# Nanobody variants against a glycerol uptake operon antiterminator

The starting design is a 122-residue nanobody with no reliably predicted position on its target, the glycerol uptake operon antiterminator regulatory protein from Staphylococcaceae. All structures and binding effects described here are computed predictions, not measurements.

Target sequence: MKADKKLIAAVLNFKQLEKAIKFKENLKCVFVLFGNISNLEHIVKQLNDEDIPCYIHLEYIDGLKVDDYAFKYLKNNVKAKGIITTRSGHIKRAHKEKLEVVQRSFIVDTRMLNLTLAGLEKNQPDYLEIMPALVSDLIPEIKKHTDIPIITGGLVNYDYVFERALEHGAEAVSTSNINMWKYISNNY

Starting design: QVQLVESGGGLVQPGGSLRLSCAASGFDISNSVMGWYRQAPGKQRELVARFLPGGITAYADSVKGRFTISGDNAKNTVYLQMNSLKPEDTAVYYCNAILPSEKHPDMIDEYWGQGTQVTVSS

Predicted starting complex, target first:
Amino acid sequence: MKADKKLIAAVLNFKQLEKAIKFKENLKCVFVLFGNISNLEHIVKQLNDEDIPCYIHLEYIDGLKVDDYAFKYLKNNVKAKGIITTRSGHIKRAHKEKLEVVQRSFIVDTRMLNLTLAGLEKNQPDYLEIMPALVSDLIPEIKKHTDIPIITGGLVNYDYVFERALEHGAEAVSTSNINMWKYISNNY
Amino acid sequence: QVQLVESGGGLVQPGGSLRLSCAASGFDISNSVMGWYRQAPGKQRELVARFLPGGITAYADSVKGRFTISGDNAKNTVYLQMNSLKPEDTAVYYCNAILPSEKHPDMIDEYWGQGTQVTVSS
Repeated sequence: MKADKKLIAAVLNFKQLEKAIKFKENLKCVFVLFGNISNLEHIVKQLNDEDIPCYIHLEYIDGLKVDDYAFKYLKNNVKAKGIITTRSGHIKRAHKEKLEVVQRSFIVDTRMLNLTLAGLEKNQPDYLEIMPALVSDLIPEIKKHTDIPIITGGLVNYDYVFERALEHGAEAVSTSNINMWKYISNNY
Repeated sequence: QVQLVESGGGLVQPGGSLRLSCAASGFDISNSVMGWYRQAPGKQRELVARFLPGGITAYADSVKGRFTISGDNAKNTVYLQMNSLKPEDTAVYYCNAILPSEKHPDMIDEYWGQGTQVTVSS
């Protein structure tokens, strides 16, 4: 990820991918939340040609059985910078192939918070994305347990959601909301 | 079906107090992220208070020390105690809930109440 950028564009289709590339100077990276085994190389090539680091949401790729060869394919053929996953069991497998890992955690209740904190002791991702972004007030507490960089995402529909996430120590914010891409690009 | 019903709004003089209630149905508030938001005429909806996992509470800077969010799991109800009210607190106050999606385990759903008017005026 580009160290001084605060915006991560989460893209859900080719239309959003095209629009995200127009913001390339303001992007920390792109999260690819769509695609299939037949078009994923093309998607990532468009981003790599623009020098935009990209991370593939492993669970959203159609036709990809997640075995050890999936990680080799993503590294060697697709040439992604890393993966996004909700399953901490994939972290070591991705690291073996020198893929970075963004672990996504839905912290919507106390059980999920406790599971997330416990999991960080055993399997350490390169980044932790907590969701929804509105739980960014938890970041100071989570930082007592880890030095892993924290990203927020999910339901980023208002300027104050983004601003509060940064205020509480988020490294960056991921969003698929194009109006937020414009806001963040104009002000950061 | 998820429903959020706010009550307790009204007209109050500056320096007064109100207690807002949000009765939740269709889910357990202890397994959700609950919050209070407000929207004044011509302004964006803004966070007032949030009830977070782990018993953590969060407040907007403008209300810290004056407002208190709390919950009653037995009544499945979230409260906003508002003290030392100011004219700038005049807004429609909304209850908000964030839950894991029933349709997709890797997604979240957001729910809003209808709102309750709070007016602070002499």

Numbering runs sequentially along each chain, without an antibody scheme. Each variant changes the binder and is compared with the working design, the best so far.

## 1. Y59M

Y59M, in CDR2, leaves predicted affinity about level and is not kept. Neither the aromatic tyrosine nor the flexible methionine gives a dependable pose, so contacts cannot be compared.

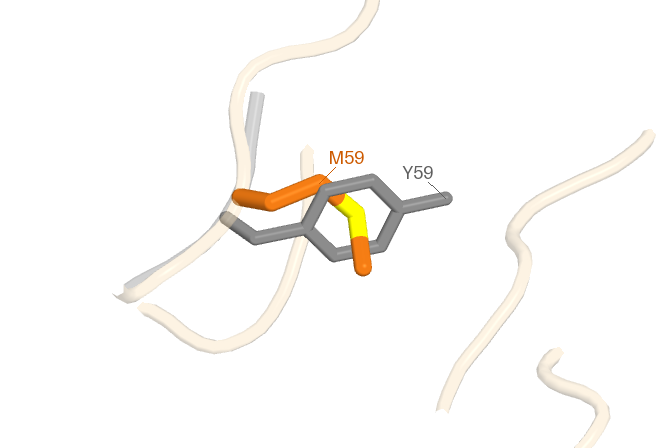
Y59M, with no target residue near enough to draw; close-ups show old side chains in gray, new ones in orange and target residues in blue. Throughout, dashed lines are the polar contacts of just the one model drawn; only those that persist from model to model count as bonds in the text.

## 2. R50A/L52F/D106E/I108E

R50A/L52F/D106E/I108E scores below the starting design and is dropped. It removes a positive charge from CDR2 and makes a hydrophobic CDR3 position acidic, but the pose remains uncertain and no single change can be blamed.

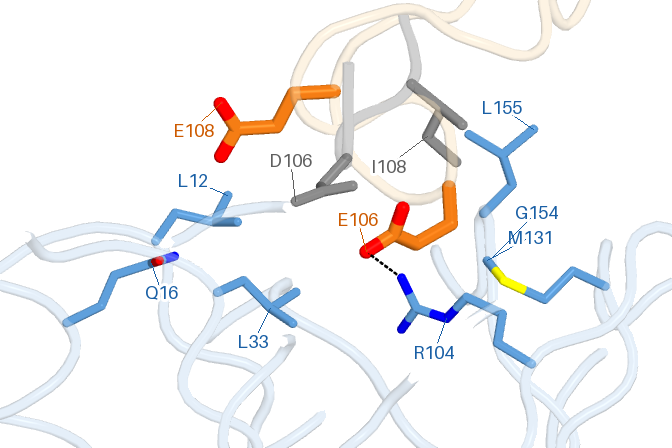
D106E and I108E near target L12, R104, M131 and L155, with the old binder overlaid on the new pose.

## 3. L52R

L52R gives a poorer predicted binder, so leucine stays. A long cationic side chain replaces a hydrophobic one in CDR2, with no trustworthy pose to explain the cost.

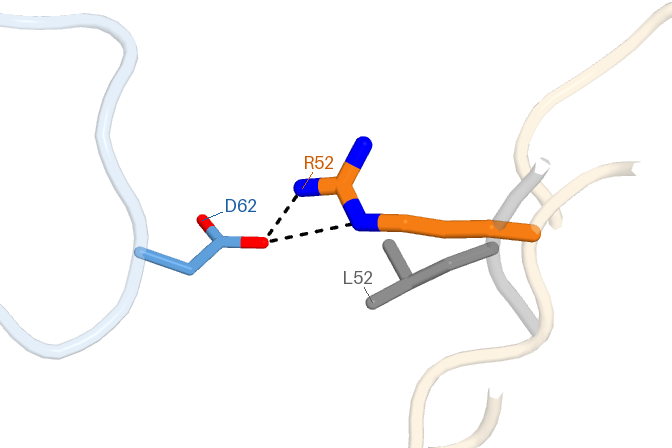
L52R near target D62, with the old binder overlaid on the new pose.

## 4. G54K

G54K is favored by the calculation and enters the working design. A defined pose now emerges, in which this CDR2 lysine lies against target L113 and E141, forms a salt bridge with E141 and hydrogen-bonds through its backbone to target T110. Its charge and aliphatic stem, both absent in glycine, plausibly help locate the loop.

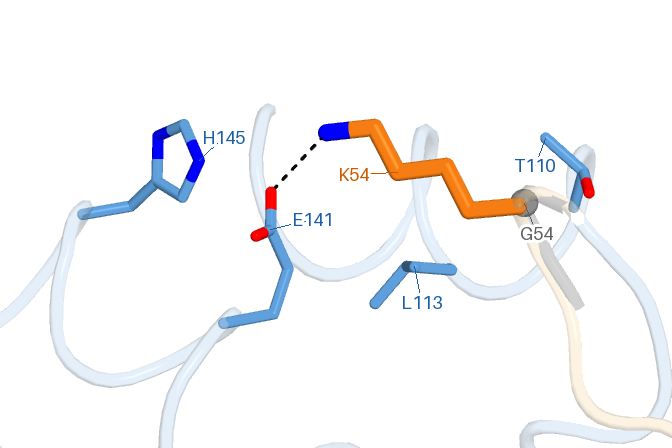
G54K with target T110, L113, E141 and H145.

## 5. N31V

N31V makes little predicted difference and is set aside. Polar or hydrophobic, this CDR1 residue only grazes target V108 and D109. Hydrogen bonds from binder R50 to target L134 and binder D106 to target Y60 disappear without evident cost.

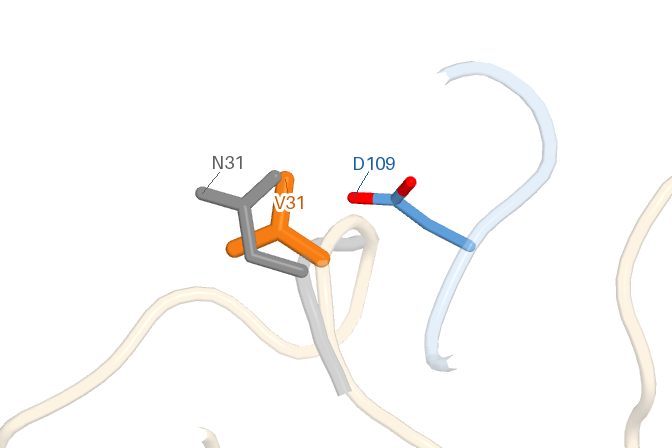
N31V beside target D109.

## 6. I108N

I108N scores level with the working design, which keeps isoleucine. In CDR3, asparagine still meets target F106 and P132 but loses L155, while binder H104 leaves target Y60. The contacts do not explain why this reduced packing is tolerated.

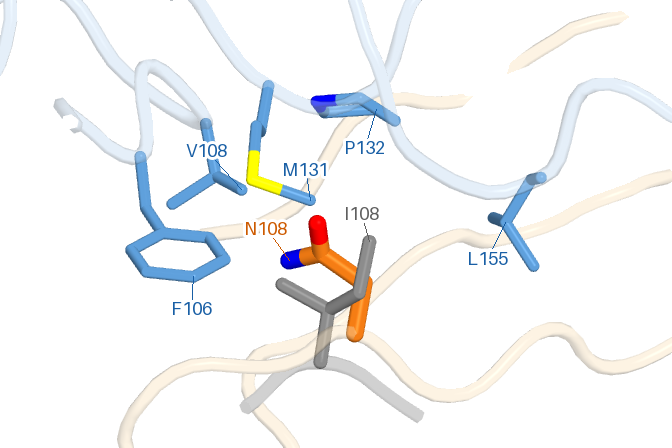
I108N among target F106, V108, M131, P132 and L155.

## 7. S32D

S32D is expected neither to help nor to hurt, and is not adopted. The CDR1 serine brushes target V108, whereas aspartate finds no consistent partner. Elsewhere, binder I108 gains target M131, and binder D106 no longer sits near the like-charged target E59.

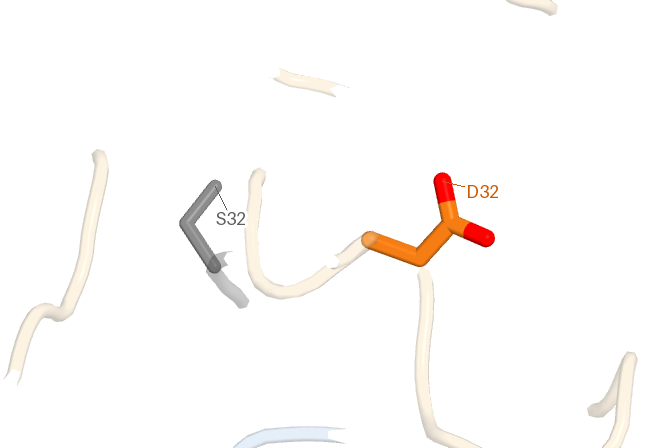
S32D, with the old binder overlaid on the new pose and no target residue near enough to draw.

## 8. S32A

With S32A, predicted affinity holds steady, and serine remains. Alanine makes the same glancing contact with target V108, suggesting that the hydroxyl contributes little. Binder D106 loses its backbone hydrogen bond to target Y60.

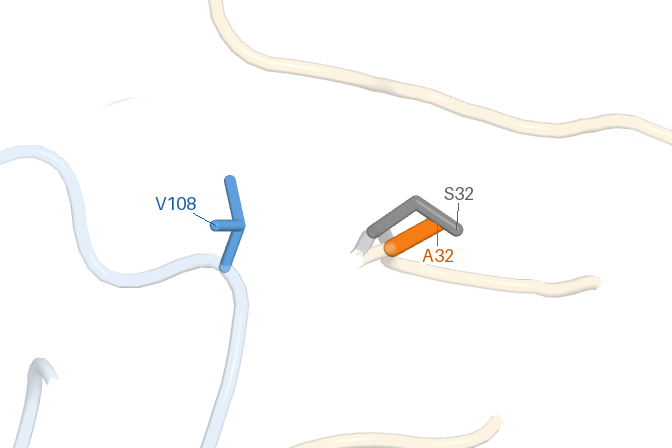
S32A beside target V108.

## 9. S32T

S32T is neutral in the calculation and is not kept. Threonine also skims target V108, while binder D106 loses both its proximity to target E59 and its bond to target Y60. The side chain at position 32 appears peripheral.

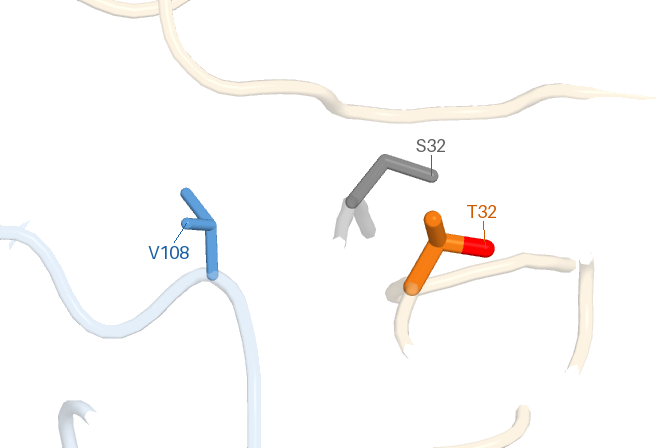
S32T beside target V108.

## 10. P100L

P100L increases predicted affinity and is carried forward. The CDR3 proline rests on target V108 alone, while leucine also reaches target F106. Fuller coverage of this hydrophobic patch probably outweighs the lost contact between binder H104 and target Y60.

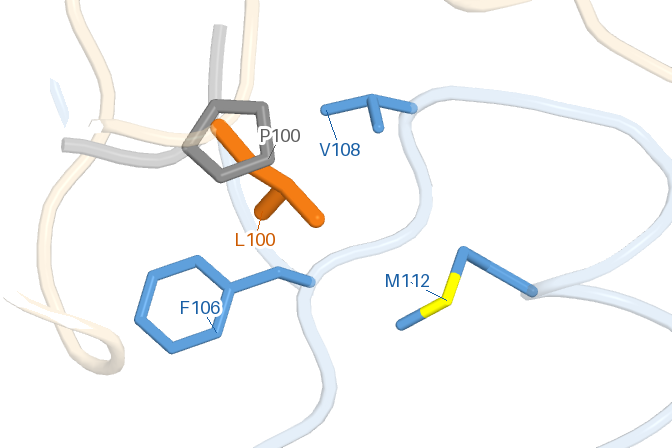
P100L with target F106, V108 and M112.

## 11. I56P/E110D

I56P/E110D scores far below the working design and is rejected. In CDR2, proline retains target L138 but loses E141; in CDR3, the shorter acid still meets target L155. Binder L52 trades target V135 and D137 for D109. Disturbed CDR2 packing may contribute, despite a new salt bridge from binder R50 to target D137, but neither change is isolated.

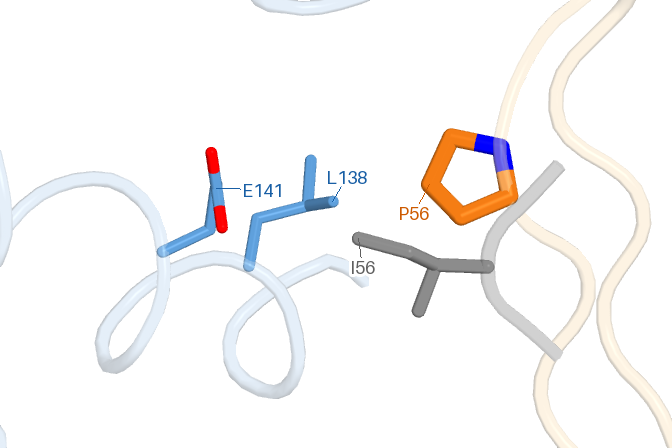
I56P with target L138 and E141.

## 12. S30L/Y59V

S30L/Y59V is disfavored by the calculation and discarded. Position 30 in CDR1 still only grazes target D109, and position 59 in CDR2 keeps its backbone hydrogen bond to target R164. These unchanged contacts leave the decline unexplained.

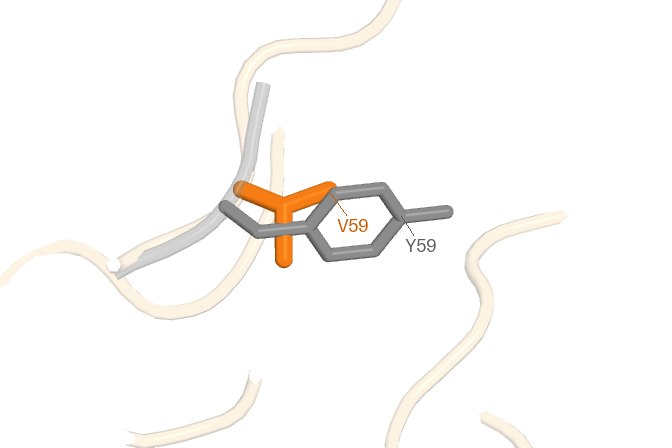
Y59V, with no target residue near enough to draw.

## 13. P53M

Predicted affinity decreases with P53M, so it is not retained. The CDR2 proline contacts target D109, T110, L113 and L138; methionine gives up L113 and adds target I107 and V108. Binder L52 and I56 lose target D137 and E141, respectively, and binder R50 approaches the like-charged target R164. The longer side chain may gain its contacts at its neighbors' expense.

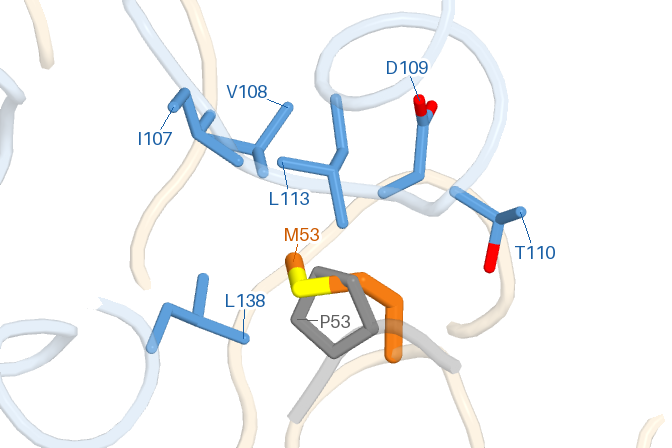
P53M among target I107, V108, D109, T110, L113 and L138.

## 14. P53D/A58S

P53D/A58S is a better predicted binder and becomes the working design. Aspartate relinquishes target L113 and L138 but hydrogen-bonds to both the backbone and side chain of target T110. Serine, also in CDR2, rests against target D137 as alanine does.

Binder R50 gains a salt bridge to target D137, while binder K54 loses its bond to target T110. A short hydrogen-bond acceptor plausibly suits position 53, although the credit belongs to the pair.

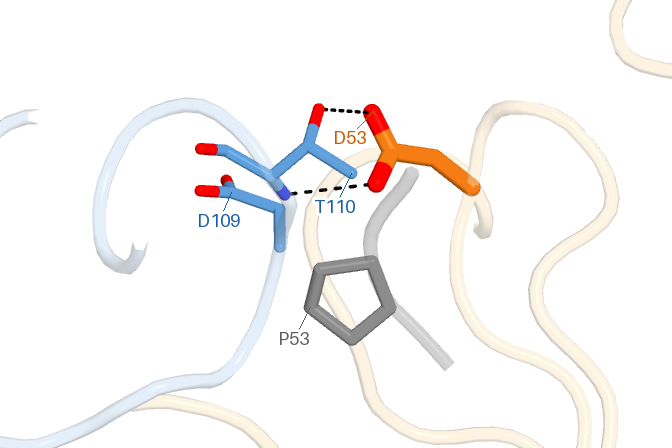
P53D with target D109 and T110, with the old binder overlaid on the new pose.

## 15. I98L/M107E

I98L/M107E, both in CDR3, is expected to hurt severely and is dropped. Position 98 keeps target P132 but exchanges L155 for L134. Glutamate loses methionine's light contacts with target Y60 and F106, and binder V33, L47 and L52 each lose packing. A charge may be unwelcome beside these aromatic residues, but the two effects cannot be separated.

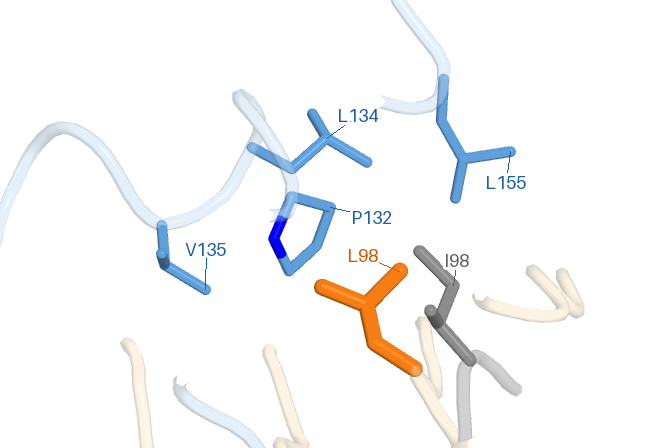
I98L with target P132, L134, V135 and L155.

## 16. D28T/I56P/I98L/E110D

D28T/I56P/I98L/E110D scores above the working design and replaces it. The pose shifts: binder P56 meets target L113 and E141 in place of isoleucine's contact with T110, and binder L98 again exchanges target L155 for L134. Binder D110 stays on target L155, while CDR1 position 28 has no stable contact before or after.

Framework Q44 and R45 now reach target Y160, and binder V33 takes over from S32 in a backbone hydrogen bond with target V108. Three of these changes also occur in strongly disfavored variants, so their value seems to depend on the surrounding sequence and pose.

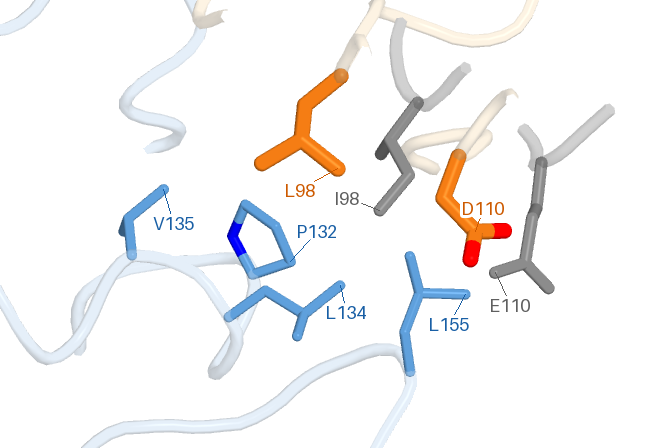
I98L and E110D with target P132, L134, V135 and L155.

## The final design and what the target favors

Variant 16 is the best overall, a far better predicted binder than the start, with a confidently modelled interface. It carries D28T/P53D/G54K/I56P/A58S/I98L/P100L/E110D.

Final sequence: QVQLVESGGGLVQPGGSLRLSCAASGFTISNSVMGWYRQAPGKQRELVARFLDKGPTSYADSVKGRFTISGDNAKNTVYLQMNSLKPEDTAVYYCNALLLSEKHPDMIDDYWGQGTQVTVSS

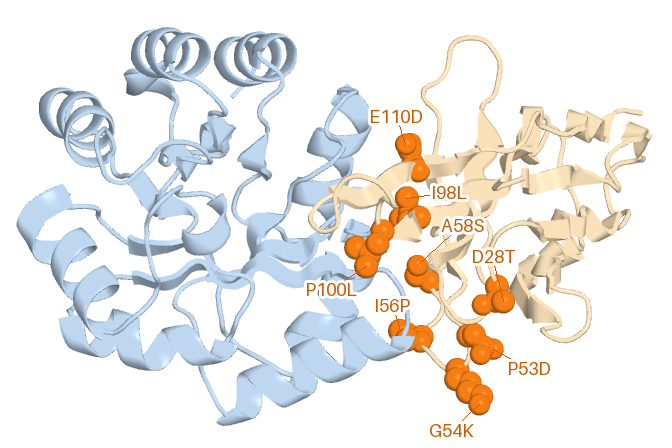
The final complex, with the target pale blue, the binder pale orange and side chains that differ from the start as orange spheres.

The predictions favor hydrophobic CDR3 side chains over target F106, V108, M131, P132, L134 and L155. Binder L98, L100 and I108 cover this patch, with D110 also against target L155. Leucine at 100 has the most direct support, while 108 tolerates asparagine.

In CDR2, they favor lysine at 54, although its early salt bridge is absent from the final interface, and well-placed polar groups: R50 and S58 at target D137, and D53 at target T110. Binder L52 and P56 add nonpolar packing, V33 pairs its backbone with target V108, and framework Y37, Q44, R45 and L47 extend the interface.

Changes at binder 31 and 32 offer no predicted gain. The calculation disfavors methionine at 53, arginine at 52 in the starting design, and the combinations that put glutamate at 107 or 108. P56, L98 and D110 are supported only together, in the final sequence.